# Mutating a nanobody against a Marinomonas HPt domain-containing protein

The target is an HPt domain-containing protein from Marinomonas.

Target sequence: MFEVKVFDNTDYESRLACNHDLMVLVAGEFIKEASGLLETLKAYMTNQDWQNVALVVHRLKGAGLEVSGHRFCRLIDEVEVLVERHKIDALPKHLTVLLDEFETLVLALNQEILR

Starting nanobody, numbered sequentially along the chain: EVQLVESGGGLVQPGGSLRLSCAASGRTFSWYSMAWFRQAPGQEREFVAGISPSGRITLYADSVRGRFTNSRDNSKNTLYLQMNSLRAEDTAVYYCAATLALGIDSLYLPSGYEYWGQGTLVTVSS

Predicted structure:
Amino acid sequence: MFEVKVFDNTDYESRLACNHDLMVLVAGEFIKEASGLLETLKAYMTNQDWQNVALVVHRLKGAGLEVSGHRFCRLIDEVEVLVERHKIDALPKHLTVLLDEFETLVLALNQEILR
Amino acid sequence: EVQLVESGGGLVQPGGSLRLSCAASGRTFSWYSMAWFRQAPGQEREFVAGISPSGRITLYADSVRGRFTNSRDNSKNTLYLQMNSLRAEDTAVYYCAATLALGIDSLYLPSGYEYWGQGTLVTVSS
């Protein structure tokens, strides 16, 4: 299966009981929460605070699952492995990729949910 | 730790065009939200345009929407502002600014930015 979507709208709709107002609310809260977490993640990486990097990455995954942002969550899984294995030299590049995917997810939510 | 240098300002007639550039130092340029602000004499620094780290989400002040285009080239660590259909009221010193923040509300305010360039003067006059 090669159809990996930015977010799984079917899963998202099903989990929220086809309630569009709730889907809008949850998407808006995700954008706010994930934006703050990504800002915090950048600061922790700059300060080499790897324990807090791991905590923030874990919270980001939870946020991504709330909007069924499975592509975003897959990239978060990769970052979690790098932190766990102390592969810190690779983290800045992966954060750049994660930020790009976050922007893609925000655009998809704006286009399909928040219009 | 990020240094920003603007260029491309100058004198131009109303209706003309200019392209501003902002060169950035550092290998984490792609992590930063960026913006252009401007300040006319006797006025407060005013938001002009903002752009996300990847360049795909852009924000514009109502006064410049449709006339200005904000873009970035992360491979060259450079931010751009294409200014078309310039008016006398666009006369100002233009600043580029950078922040790690992603929240839209803070991106409109000068206080939301940690790093600033020295500015480049744009004069629109007959």

All structures and binding outcomes here are computed predictions, not measurements.

Trial 1. What happens on mutating the binder's arginine 27 to tryptophan, serine 54 to arginine and leucine 100 to phenylalanine? Arg27 has no stable contact, Ser54 hydrogen-bonds to target Glu103, and Leu100 rests against target Lys42, with a backbone hydrogen bond. Result: the set is predicted to be damaging. No reliable binding arrangement emerges, so contacts cannot explain why.

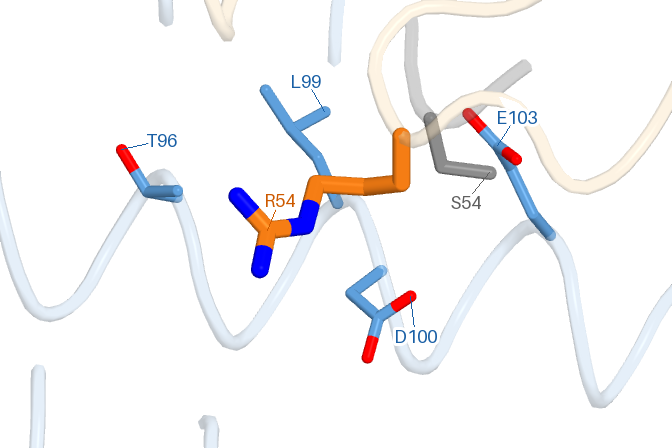
Serine 54 to arginine near target Asp100 and Glu103, with the old side chain gray, the new one orange and target residues blue. Each close-up shows one of several predicted models, with close polar atoms joined by dashes; the description keeps to bonds found in a majority of the models.

Trial 2. What about tryptophan 31 to leucine, leucine 100 to serine and glycine 112 to serine? In CDR1, Trp31 lies against target Lys42, Met45, Pro92, Leu95 and Leu99. Binder Leu100 also meets that lysine, while Gly112 has no regular partner. Result: this is predicted to be damaging, and the binder's placement becomes uncertain. Leucine may be too small to cover the tryptophan's largely nonpolar patch.

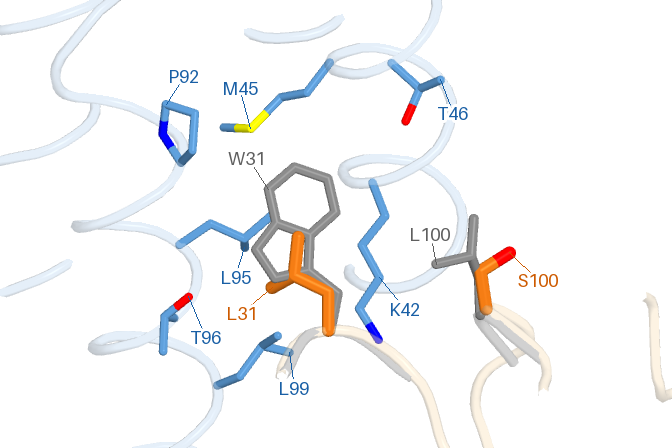
Tryptophan 31 to leucine and leucine 100 to serine, overlaid on the earlier pose near target Lys42, Met45 and Leu95.

Trial 3. How does the binder respond to changing methionine 34 to leucine, arginine 56 to lysine and leucine 100 to serine? Met34 makes no lasting contact. Arg56, in CDR2, forms a salt bridge with target Asp100 and hydrogen-bonds to target Thr104; binder Leu100 meets target Lys42. Result: the mutations are predicted to be advantageous and are carried forward. The binder shifts, with Lys56 and Ser100 making backbone hydrogen bonds to target Asp100 and Lys42 respectively, and Leu34 staying unengaged. CDR1 gains bonds to target Thr96 and Pro92, which may outweigh those CDR2 loses to target Glu103.

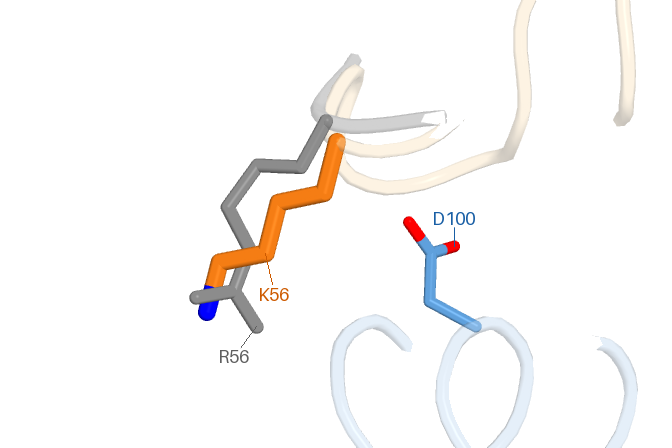
Arginine 56 to lysine beside target Asp100, with the old binder overlaid on the new pose.

Trial 4. What follows from serine 54 to alanine, alanine 101 to valine and leucine 109 to serine? Ser54 now hydrogen-bonds to target Asp100; the other two, in CDR3, lack stable contacts. Result: predicted to be strongly advantageous, this becomes the best design so far. Ala54 nestles against target Thr96 and Asp100, keeping a backbone bond to the aspartate, and binder Gly55 adds another. Val101 grazes target Glu39, and Ser109 stays unengaged. A small methyl group may seat CDR2 more snugly, though no mutation is tested alone.

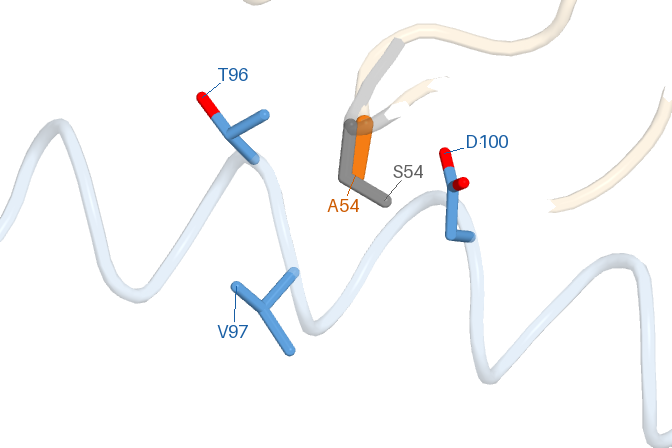
Serine 54 to alanine beside target Thr96, Val97 and Asp100.

Trial 5. What if we change serine 30 to glycine, tryptophan 31 to leucine and lysine 56 to arginine? Ser30 hydrogen-bonds to target Thr96, Trp31 covers the nonpolar patch, and Lys56 lies against target Asp100. Result: the combination is predicted to be severely damaging, leaving no dependable model of the complex. Losing both a hydroxyl and a broad ring plausibly undermines CDR1's hold.

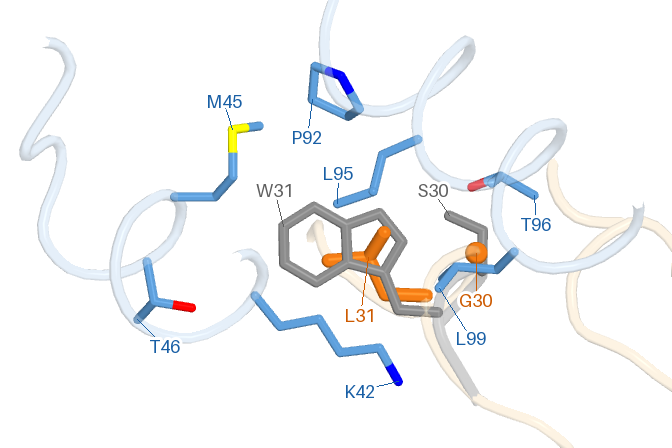
Tryptophan 31 to leucine and serine 30 to glycine near target Met45, Pro92 and Thr96.

Trial 6. How do glycine 55 to histidine, lysine 56 to asparagine and serine 100 to tyrosine fare? Backbone hydrogen bonds join Gly55 and Lys56 to target Asp100, and binder Ser100 to target Lys42. Result: together they are predicted to be severely damaging, and the binder cannot be placed reliably. Rings at positions 55 and 100 may obstruct the close approach these bonds require.

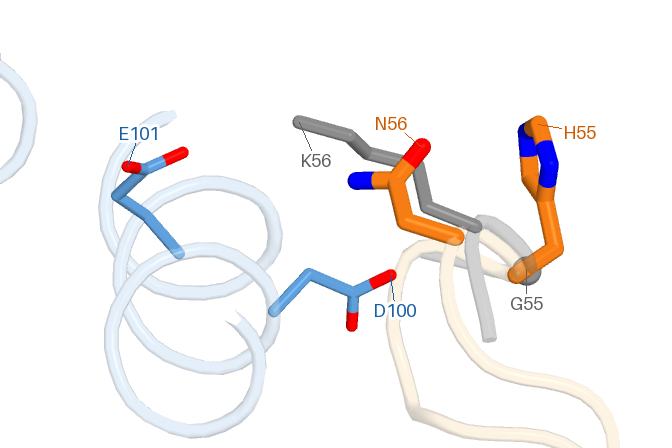
Lysine 56 to asparagine and glycine 55 to histidine, overlaid on the earlier pose near target Asp100 and Glu101.

Trial 7. What comes of arginine 27 to alanine, alanine 54 to serine and lysine 56 to phenylalanine? Arg27 brushes target Thr46, while Ala54 and Lys56 both meet target Asp100, the alanine also reaching target Thr96. Result: this trial is predicted to be highly damaging. Ser54 and Phe56 keep the backbone bonds to the aspartate, but Ser54 no longer rests on the threonine and Ala27 has no partner. Removing positive charges may also matter against this acidic target; the modest contact changes hardly explain so large a drop.

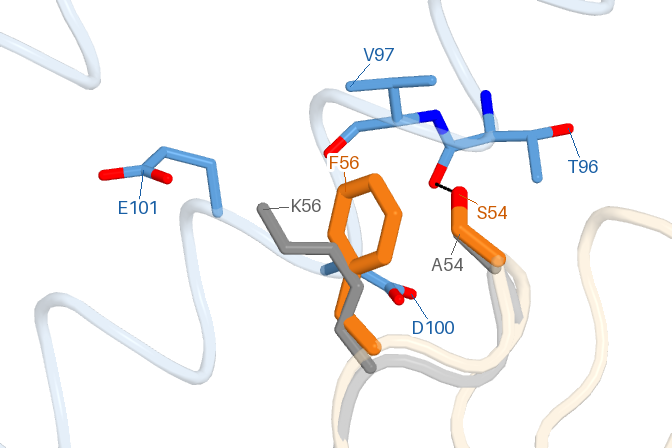
Alanine 54 to serine and lysine 56 to phenylalanine near target Thr96 and Asp100.

Trial 8. What is the effect of serine 52 to threonine, proline 53 to serine and leucine 102 to methionine? Ser52 hydrogen-bonds to target Asp100, Pro53 touches target Leu99, and CDR3's Leu102 sits against target Leu38, Leu99 and Phe102. Result: the mutations are predicted to be tolerated, with little net change, and are not kept. Thr52 and Ser53 bond to target Glu103. Met102 retains the hydrophobic contacts and also reaches target Ser35 and Glu39. Lost contacts with target Thr96 may offset these gains.

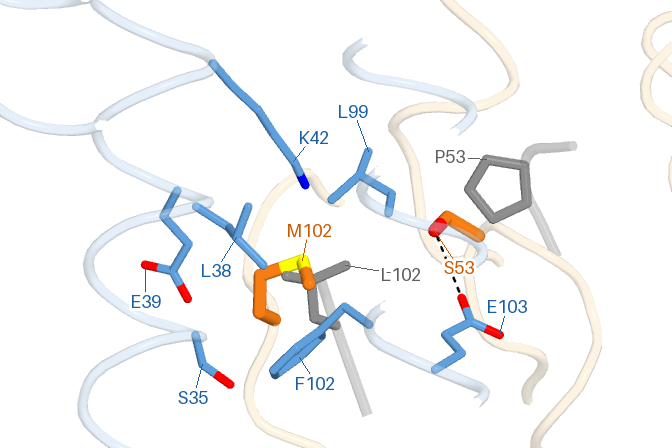
Leucine 102 to methionine and proline 53 to serine near target Leu38, Leu99, Phe102 and Glu103.

Trial 9. What happens with serine 30 to lysine, tryptophan 31 to asparagine and leucine 102 to glycine? Ser30 bonds to target Thr96, while binder Trp31 and Leu102 cover nonpolar surface around target Leu99. Result: the set is predicted to be severely damaging, with no trustworthy placement. Stripping large hydrophobic side chains from both loops is a likely cause.

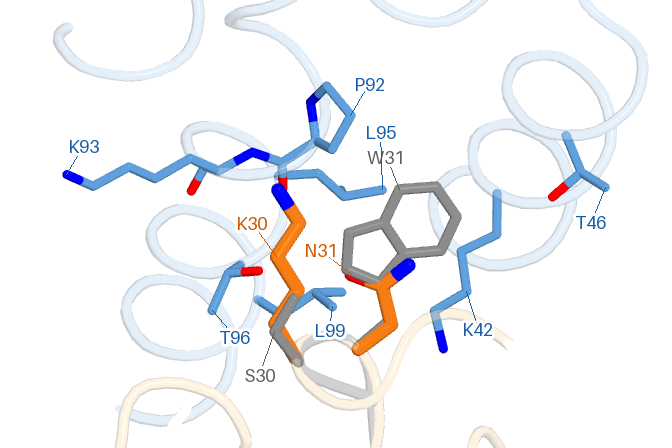
Tryptophan 31 to asparagine and serine 30 to lysine, overlaid on the earlier pose near target Pro92, Leu95 and Thr96.

Trial 10. How about serine 30 to threonine, leucine 102 to serine and glycine 103 to alanine? Ser30 bonds to target Thr96, Leu102 occupies its hydrophobic site, and Gly103 has a backbone bond to target Glu103. Result: this is predicted to be damaging. Thr30 keeps its hydrogen bonds, but Ser102 touches only target Phe102 and Ala103 loses contact. New hydrogen bonds elsewhere apparently fail to compensate.

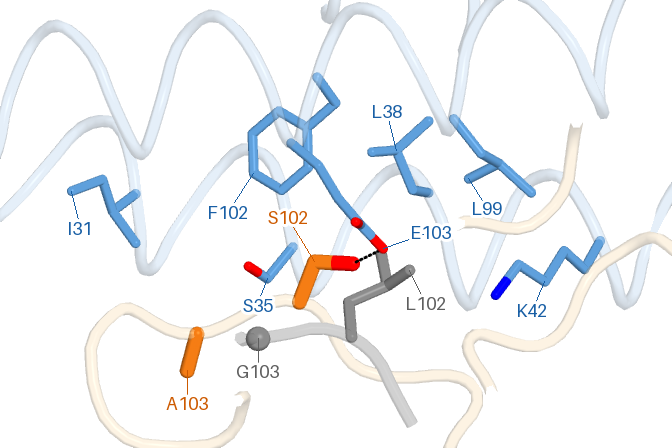
Leucine 102 to serine and glycine 103 to alanine near target Leu38, Phe102 and Glu103.

Trial 11. What do tryptophan 31 to threonine, leucine 102 to tyrosine and isoleucine 104 to arginine do? Trp31 and Leu102 flank target Leu99, and binder Ile104 leans on target Glu103 and Leu107. Result: they are predicted to be highly damaging, and the complex is left ill-defined. Each puts a polar group and a different shape into a hydrophobic contact, probably spoiling the fit.

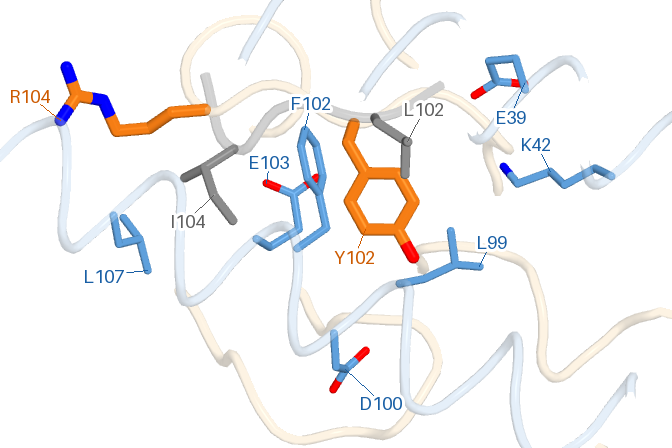
Leucine 102 to tyrosine and isoleucine 104 to arginine, overlaid on the earlier pose near target Phe102, Glu103 and Leu107.

Trial 12. What if the mutations are arginine 27 to tyrosine, glycine 55 to leucine and glycine 103 to glutamine? Arg27 skims target Thr46, and the glycines make backbone bonds to target Asp100 and Glu103 respectively. Result: the trio is predicted to be severely damaging, yielding no reliable arrangement. The glycines may permit tight turns or close approaches that larger residues prevent.

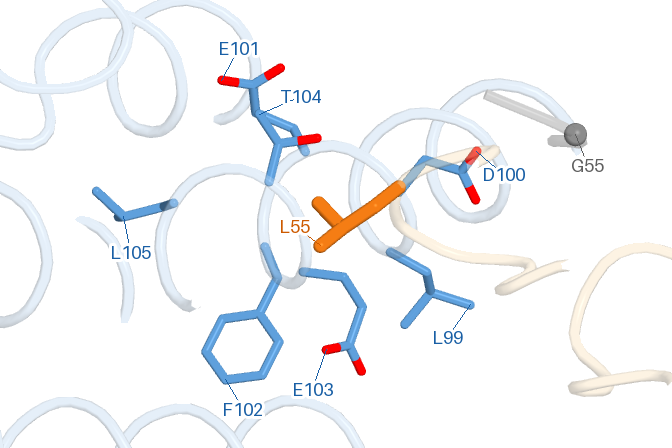
Glycine 55 to leucine, overlaid on the earlier pose near target Asp100, Glu103 and Thr104.

Trial 13. How does the design take alanine 54 to valine, valine 101 to isoleucine and isoleucine 104 to leucine? Ala54 meets target Thr96 and Asp100, Val101 grazes target Glu39, and Ile104 contacts target Glu103 and Leu107. Result: these conservative mutations are predicted to be highly damaging. Val54 adds target Val97, and Ile101 lies against target Ser35, Leu38 and Glu39. However, Leu104 moves to target Asn110, and binder Leu102 loses target Leu38 and Phe102. The new contacts seem to come at the cost of displacing CDR3.

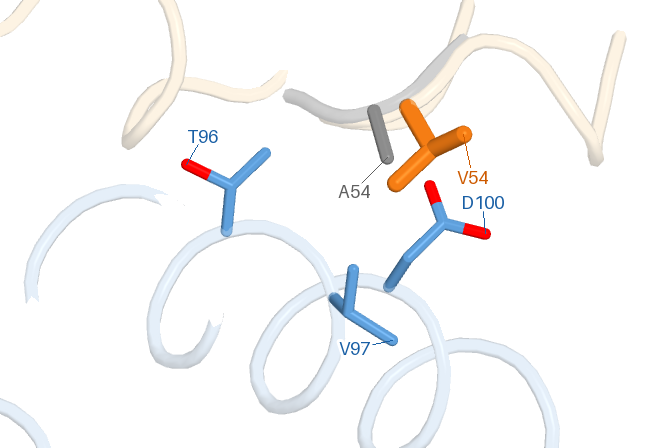
Alanine 54 to valine beside target Thr96, Val97 and Asp100.

Trial 14. What results from alanine 54 to serine, isoleucine 104 to leucine and proline 110 to glutamate? Ala54 sits on target Thr96 and Asp100, Ile104 sits on target Glu103 and Leu107, and binder Pro110 has no stable partner. Result: the combination is predicted to be damaging. Ser54 bonds to target Glu103, binder Gly55 loses its bond to target Asp100, and neither Leu104 nor Glu110 holds a contact. Leucine again fails to reproduce isoleucine's contacts, suggesting that branching matters at position 104.

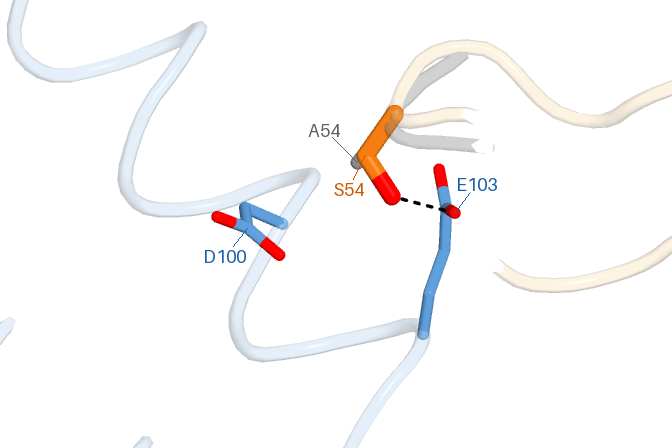
Alanine 54 to serine near target Asp100 and Glu103, with the old binder overlaid on the new pose.

Trial 15. What about tryptophan 31 to leucine, alanine 54 to serine and isoleucine 104 to alanine? Trp31 covers the patch around target Leu95, Ala54 meets target Thr96 and Asp100, and Ile104 reaches target Glu103 and Leu107. Result: this is predicted to be severely damaging, with the binder's position unresolved. Reduced nonpolar contact across all three loops is a plausible reason.

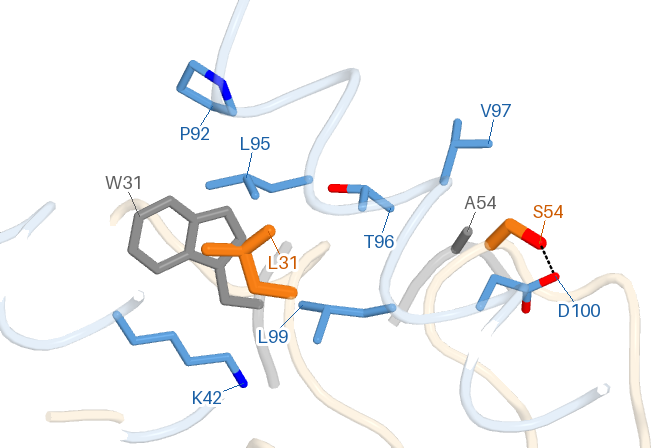
Tryptophan 31 to leucine and alanine 54 to serine near target Lys42, Leu95, Thr96 and Asp100.

The best design overall comes from trial 4 and is predicted to be far better than the start. It carries methionine 34 to leucine, serine 54 to alanine, arginine 56 to lysine, leucine 100 to serine, alanine 101 to valine and leucine 109 to serine.

Final sequence: EVQLVESGGGLVQPGGSLRLSCAASGRTFSWYSLAWFRQAPGQEREFVAGISPAGKITLYADSVRGRFTNSRDNSKNTLYLQMNSLRAEDTAVYYCAATSVLGIDSLYSPSGYEYWGQGTLVTVSS

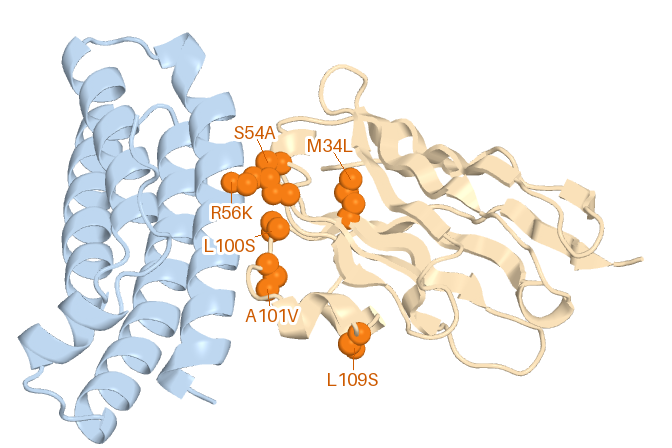
The final complex, with the target pale blue, the binder pale orange and side chains that differ from the start as orange spheres.

What does this target want? Because mutations always come in groups, single-position preferences are inferences. In CDR1, the predictions favor a broad aromatic Trp31 over target Lys42, Met45, Pro92, Leu95 and Leu99, with a small hydroxyl side chain at binder position 30 bonding to target Thr96. In CDR2, they favor compact Ala54 and Gly55, which join Lys56 in backbone bonds to target Asp100.

In CDR3, they favor a small Ser100 beside target Lys42, and leucine or methionine at position 102 against target Leu38, Leu99 and Phe102. Binder Gly103 and Ile104 then engage target Glu103, with the isoleucine extending to target Leu107. The predictions argue against shrinking the binder's Trp31, enlarging Ala54 or either interface glycine, placing an aromatic ring at position 100, making position 102 tiny or polar, and replacing Ile104, even with leucine.